User: How can a nanobody grip a site that mixes exposed hydrophobic side chains, charged residues and open backbone edges? The target is an iron-sulfur cluster assembly accessory protein from Actinomycetes.

Target: MTDTLTHGLEITEAAKAELRRHIESADLSDLAEGEKLRLRVEVKVGGCAGFQYLPFVLTPELREDDLVKDFDGVEVVVDGMSAPFINGATFDFVDTFQKRSFEIDNPNSQGTCACGSSFN

Starting nanobody: QVQLQESGGGLVQAGGSLRLSCAASGSISEYLSMDWDRQAPGKQRELVATIWFFGFTNYADSVKGRFTISRDNAKNTVYLQMNSLKPEDTAVYYCNAFLRVSPNKWESYWGQGTQVTVSS

Computed backbone of the complex, before any changes:
Amino acid sequence: MTDTLTHGLEITEAAKAELRRHIESADLSDLAEGEKLRLRVEVKVGGCAGFQYLPFVLTPELREDDLVKDFDGVEVVVDGMSAPFINGATFDFVDTFQKRSFEIDNPNSQGTCACGSSFN
Amino acid sequence: QVQLQESGGGLVQAGGSLRLSCAASGSISEYLSMDWDRQAPGKQRELVATIWFFGFTNYADSVKGRFTISRDNAKNTVYLQMNSLKPEDTAVYYCNAFLRVSPNKWESYWGQGTQVTVSS
């Protein structure tokens, strides 16, 4: 580990490019001086499989226990509670001829429960 | 199955205004964001505006200050108010939504598009 505390979530080059496109097009008029938009990935404990991803967001919000990692100007924030669950996961953007999707590939979760909304 | 239908396009004089609507129907799952994209003849599709599920908005530099994206959750409808239209705004405008399709994946769904033509 470096001297800078950080989380173990990675992003692909495709995800970085898509996130940058959204961040650079964002209406920043509501941001305070010095604030910037970051990708927040968060889980909550619960559901039939033990925990669930919240919808990820672009947000200027920082919380006391947040861990931030910078990917060439695209910052990704994960709160302290979520970090252990997503350590080693990869945030990806898939852009095929007929489909665009955001995906999280998480080695700590290899399946879904019957309800389809959580992972284990 | 989610279906998206755009409406409100048409022919308008430069300096005029149009309001596009995108109505979502079918089995609506948890959505992440809704976008307006446009494609002019011979050009690549470009992102125009985004509204995230918590209301944060993004705009392309070329439309900032002239276009406003908004939503009506009760009607599952997203709007694009286009003011001060220019001939270079002429394009087919597409509605796009990222909907949660599995615990770790959000996929895009597109409407069929509505033509906007701005005469000089």

Reply: It has to cover the greasy patches without stranding polar groups. All structures and binding effects here are computational predictions, not measurements. Numbering is sequential along each chain, with no antibody scheme, and residues belong to the binder unless marked as the target's.

User: What does W106Y do in CDR3?

Reply: Predicted affinity decreases sharply, and no reliable binding mode emerges. W106 lies against target F56, F102 and I104, and its backbone hydrogen-bonds to target F102. Tyrosine's smaller, more polar ring probably covers this hydrophobic patch poorly.

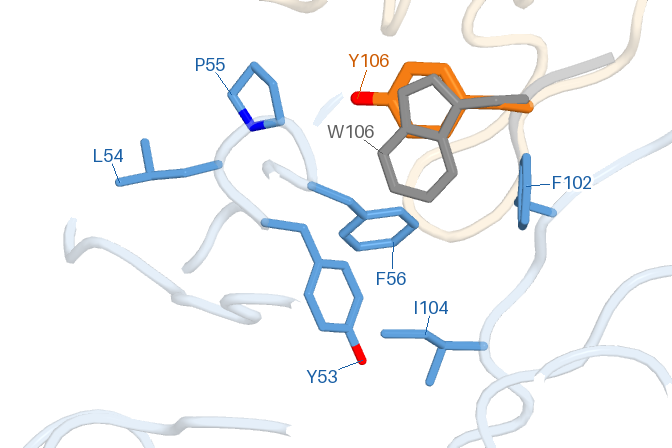
W106Y near target F56, F102 and I104, with the old side chain gray, the new one orange and target residues blue. These views use one predicted model apiece and draw its polar contacts as dashes; the text follows the consensus of the predictions, so the two can differ.

User: What about L32E+W52S+N58Y+R100Y?

Reply: This variant scores far below the start and has no dependable pose. In CDR1, L32 touches target P55 and F56; in CDR2, W52 covers target F56 and L58. Making both polar plausibly costs hydrophobic contact, but N58 and R100 also donate hydrogen bonds to the target backbone, so the cause is unresolved.

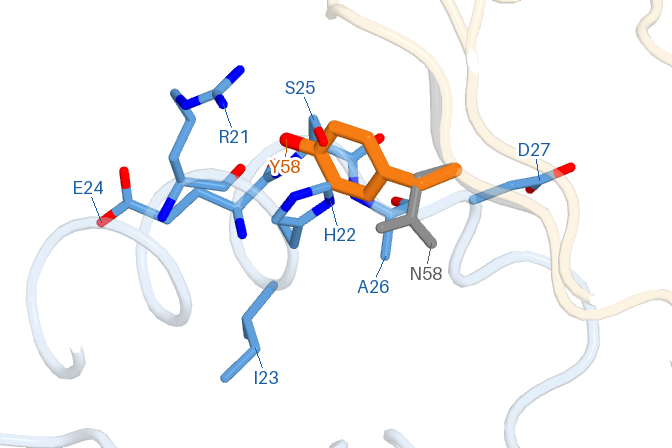
N58Y laid onto the earlier pose, near target H22, S25 and A26.

User: And F56I+N58T in CDR2?

Reply: The modelled interaction gets stronger, making this the best design so far. N58 bonds to the backbone of target H22, whereas T58 hydrogen-bonds to that histidine and nestles against it, S25 and A26. I56 only grazes target L37, which F56 rests against, but T57 gains a backbone bond with target D27. The smaller side chains may let this stretch settle closer.

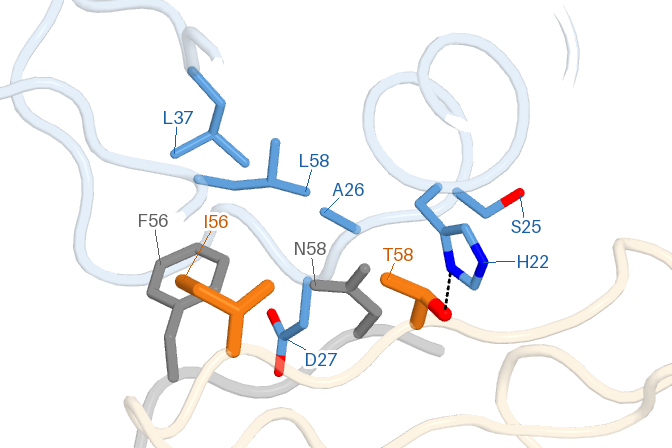
F56I+N58T near target H22, S25, A26, D27 and L37.

User: How does D35F+W106E fare?

Reply: It is predicted to destabilize the complex severely, leaving no credible pose. D35F removes a salt bridge with target R100, and W106E puts a charge beside target F56 and F102. Either could be costly.

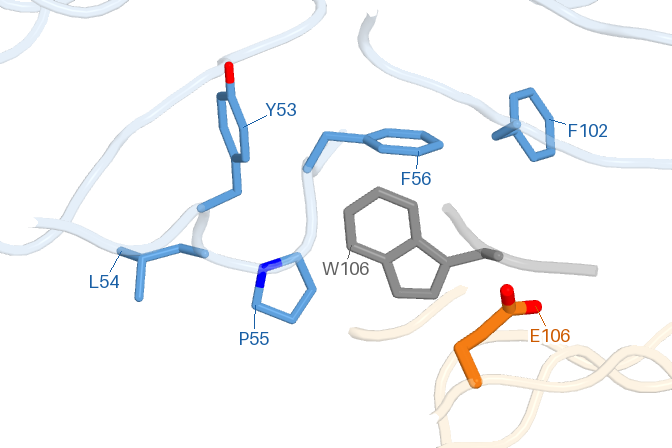
W106E laid onto the earlier pose, near target P55, F56 and F102.

User: What happens with F98M in CDR3?

Reply: Predicted affinity increases, and this becomes the best design so far. F98 contacts target F93, R100, S101 and F102, while M98 keeps only R100 and F102. The contacts don't explain the gain, though flexible methionine may fit more comfortably than a rigid ring.

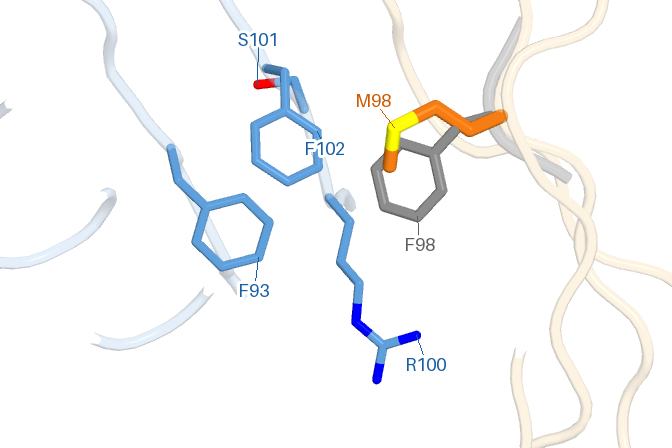
F98M near target F93, R100, S101 and F102.

User: Next, F54Y+S108D?

Reply: It is expected to be a weaker binder than the best design so far. In CDR3, D108 keeps serine's backbone bonds with target R100 and adds a salt bridge to it. However, Y54 in CDR2 retains target V57 but loses L58, and W106 loses its side-chain contacts with target P55 and F102. Those losses may outweigh the new charge pair.

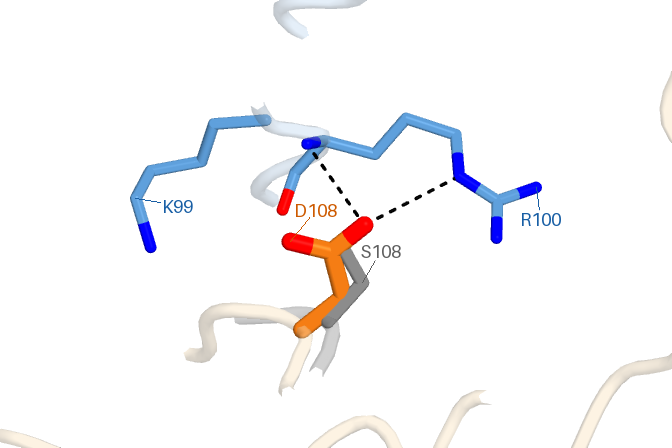
S108D beside target K99 and R100.

User: What about M98N+P103F+W106L+S108E?

Reply: The variant scores far below the best design so far, with no trustworthy pose. These CDR3 substitutions shrink the tryptophan, put a polar amide beside target F102, replace a loop-stiffening proline and lengthen the residue facing target R100. Their effects cannot be separated.

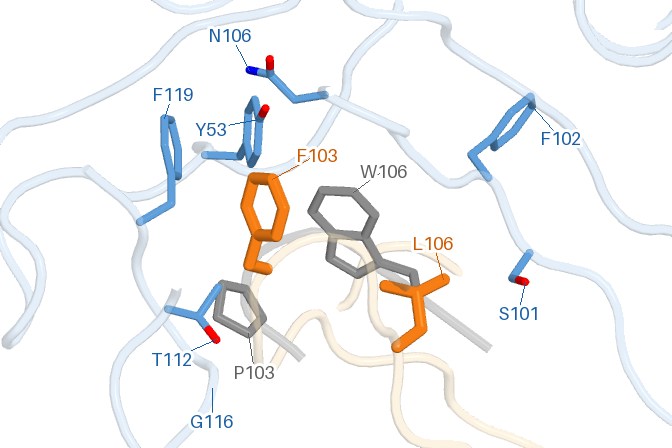
P103F+W106L near target Y53, F102, T112 and G116.

User: And E30D+L32R in CDR1?

Reply: Predicted affinity decreases steeply, and the binder's placement becomes uncertain. E30 touches target P55, and L32 touches target F56. Putting arginine's charge into that hydrophobic contact seems more disruptive than shortening an acid, though neither is tested alone.

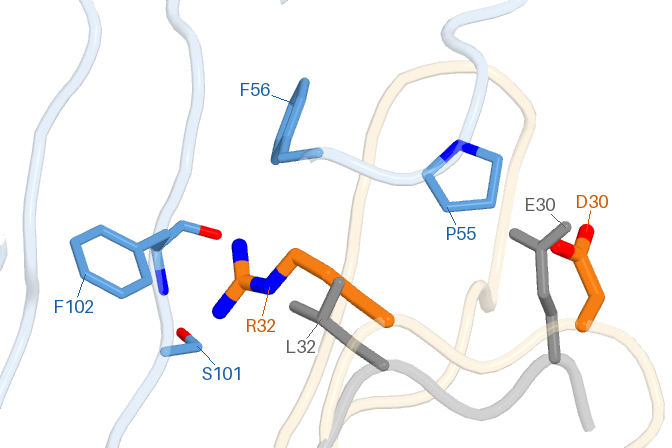
E30D+L32R near target P55, F56 and F102.

User: What does T57G+Y59P+P103W+S108W do?

Reply: The modelled interaction gets much weaker, without a convincing pose. T57 and Y59 form backbone hydrogen bonds with target D27 and S25. Glycine loosens a backbone and proline cannot donate a hydrogen bond, so this pairing may fail. The two new tryptophans could also crowd CDR3.

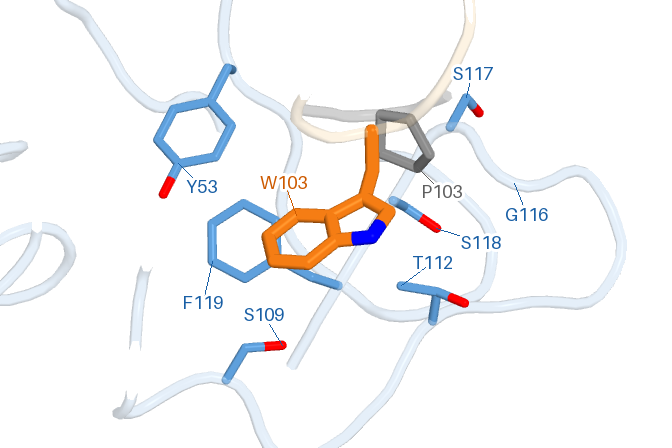
P103W near target Y53, T112 and G116 to F119.

User: How about F53Y+F54L+T58S+R100Q?

Reply: Predicted affinity is about unchanged, so the best design so far stays. S58 preserves threonine's contacts, including the hydrogen bond to target H22. Q100 loses the bond to the backbone of target Y53, and Y53 and L54 in CDR2 each touch less of the target. New contacts from W52 and W106 may compensate.

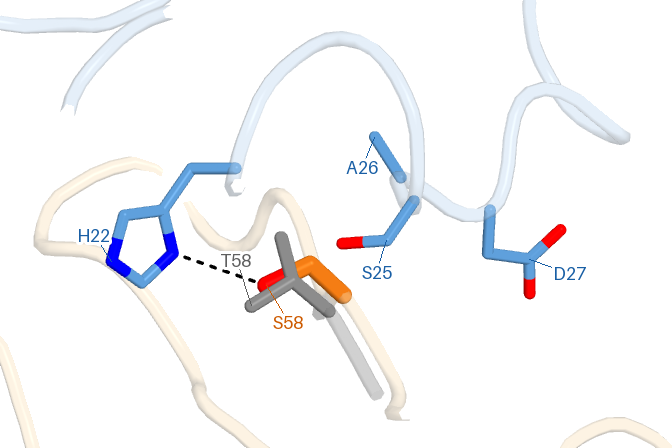
T58S near target H22, S25 and A26.

User: And T57R+T58F?

Reply: This pair is predicted to destabilize the complex. R57 keeps the backbone bond with target D27 and adds a salt bridge to target D30. F58 reaches target L37 and L58 but cannot hydrogen-bond to target H22, while W52 and W106 lose side-chain contact with target F102. A small hydroxyl residue may suit position 58 better than a ring.

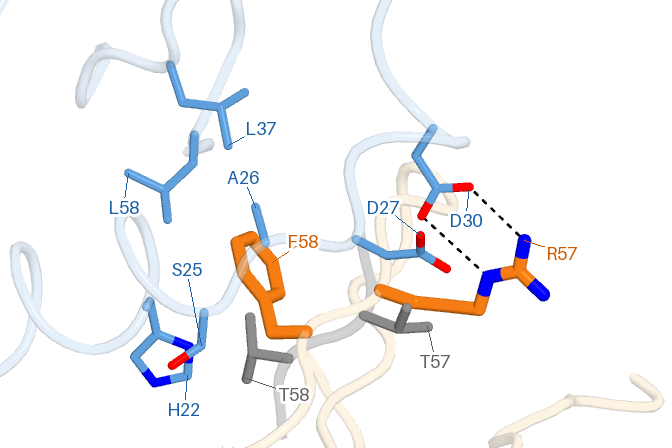
T57R+T58F near target H22, D27, D30, L37 and L58.

User: What comes of L32K+R100S?

Reply: A much weaker binder is expected, with no well-defined pose. Lysine brings a charge beside target F56, and serine is probably too short to bond to the backbone of target Y53. Since the R100Q variant loses that bond without an overall penalty, L32K is the likelier cause.

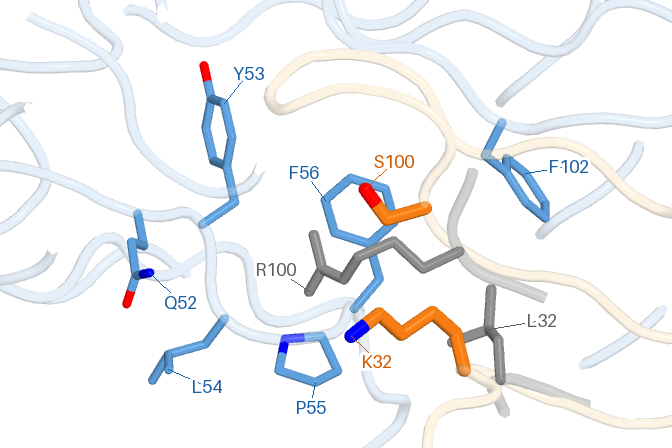
L32K+R100S near target Y53, P55, F56 and F102.

User: What about E30D+L32I+F54L+S108D?

Reply: It is predicted to stabilize the complex and becomes the best design so far. Where L32 touches only target F56, I32 also reaches target P55 and F102. D108 adds the salt bridge with target R100. D30 merely brushes target P55 and L54 keeps only target V57, but W52 shifts from target F56 toward V57 and L58. A better hydrophobic fit and the charge pair may both help, though no single substitution can be credited.

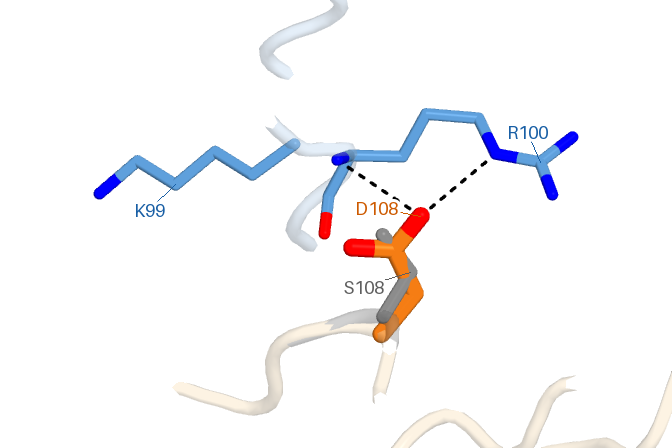
S108D with target K99 and R100.

User: And T50A+F53V+L54K+I56E in CDR2?

Reply: Predicted affinity decreases greatly. A50 and V53 largely withdraw from target H22 and V57, respectively, and E56 loses target L58. K54 gains a salt bridge with target E61, but E107 loses its own with target K99. Smaller or charged residues appear to suit this largely hydrophobic surface poorly.

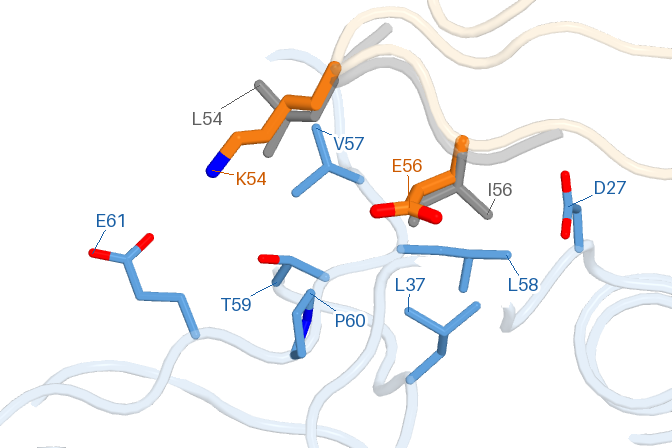
L54K+I56E near target L37, V57, L58 and E61.

User: What does S33L do in CDR1?

Reply: It scores level with the best design so far and is not carried forward. S33 makes no lasting target contact, and leucine only skims target H22 and F102, apparently burying too little to matter.

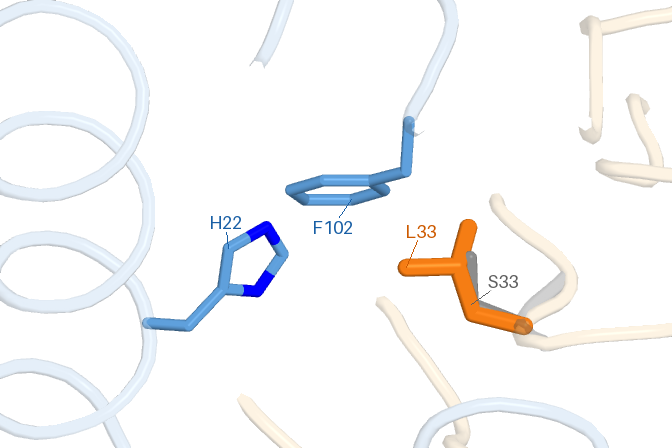
S33L near target H22 and F102.

User: And F53Y alone?

Reply: The modelled interaction is essentially unchanged, so F53 stays. Both rings rest against target V57, and the added hydroxyl finds no evident target partner.

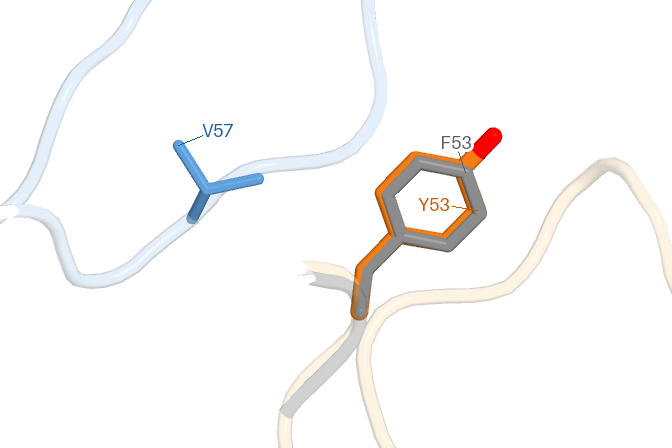
F53Y beside target V57.

User: What about I32F?

Reply: It scores far below the best design so far. The ring keeps target F56 and F102 and reaches target F91, but loses target P55. Nearby, W52 loses its hydrogen bond to target H22 and its contact with target F102. Phenylalanine is probably too bulky here and displaces its neighbors.

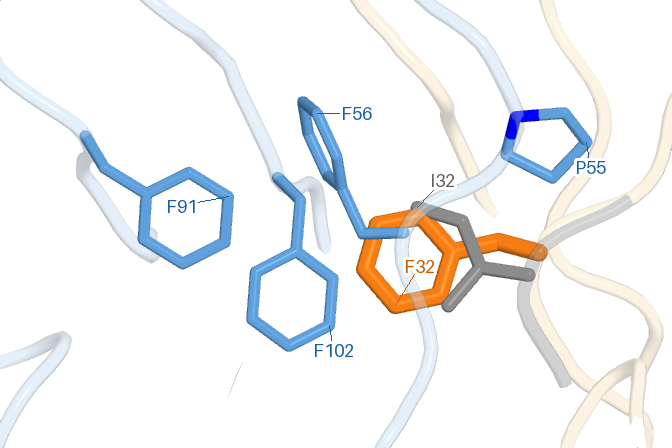
I32F near target P55, F56, F91 and F102.

User: Which design is best overall?

Reply: The one carrying E30D+L32I+F54L+F56I+N58T+F98M+S108D. It is expected to be a much stronger binder than the start, and its interface is modelled with confidence.

Final nanobody: QVQLQESGGGLVQAGGSLRLSCAASGSISDYISMDWDRQAPGKQRELVATIWFLGITTYADSVKGRFTISRDNAKNTVYLQMNSLKPEDTAVYYCNAMLRVSPNKWEDYWGQGTQVTVSS

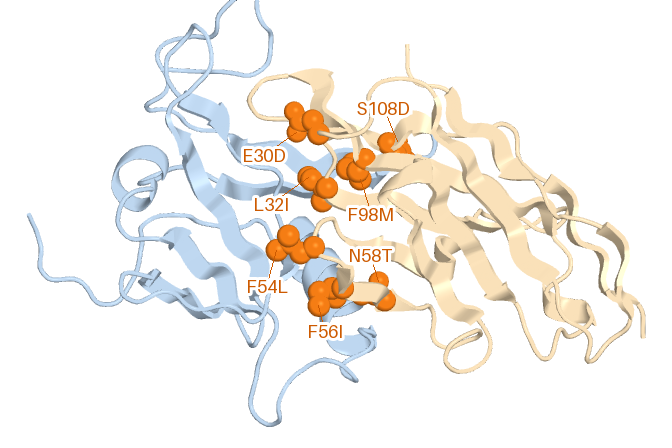
The final complex, with the target pale blue, the binder pale orange and side chains that differ from the start as orange spheres.

User: So what does this target want from a binder?

Reply: The predictions favor well-fitted hydrophobic side chains over target P55 to L58 and F102: tryptophan at 106, a medium aliphatic residue such as isoleucine at 32, and methionine over phenylalanine at 98. W52 and nonpolar residues at 54 and 56 extend that cover, while 53 accepts phenylalanine or tyrosine.

Backbone hydrogen bonds hold both flanks, joining T57 and Y59 to target D27 and S25, and N104, W106 and D108 to target I104, F102 and R100. Position 58 appears to want a small hydroxyl side chain for target H22. In the final model, D35, D37 and D108 pair with target R100, E107 with target K99, and K105 with target E103.

The predictions argue against replacing W106, placing a charge or a phenylalanine at 32, disturbing the paired backbones, and giving up hydrophobic contact for a salt bridge, although several of these lessons rest on combined substitutions.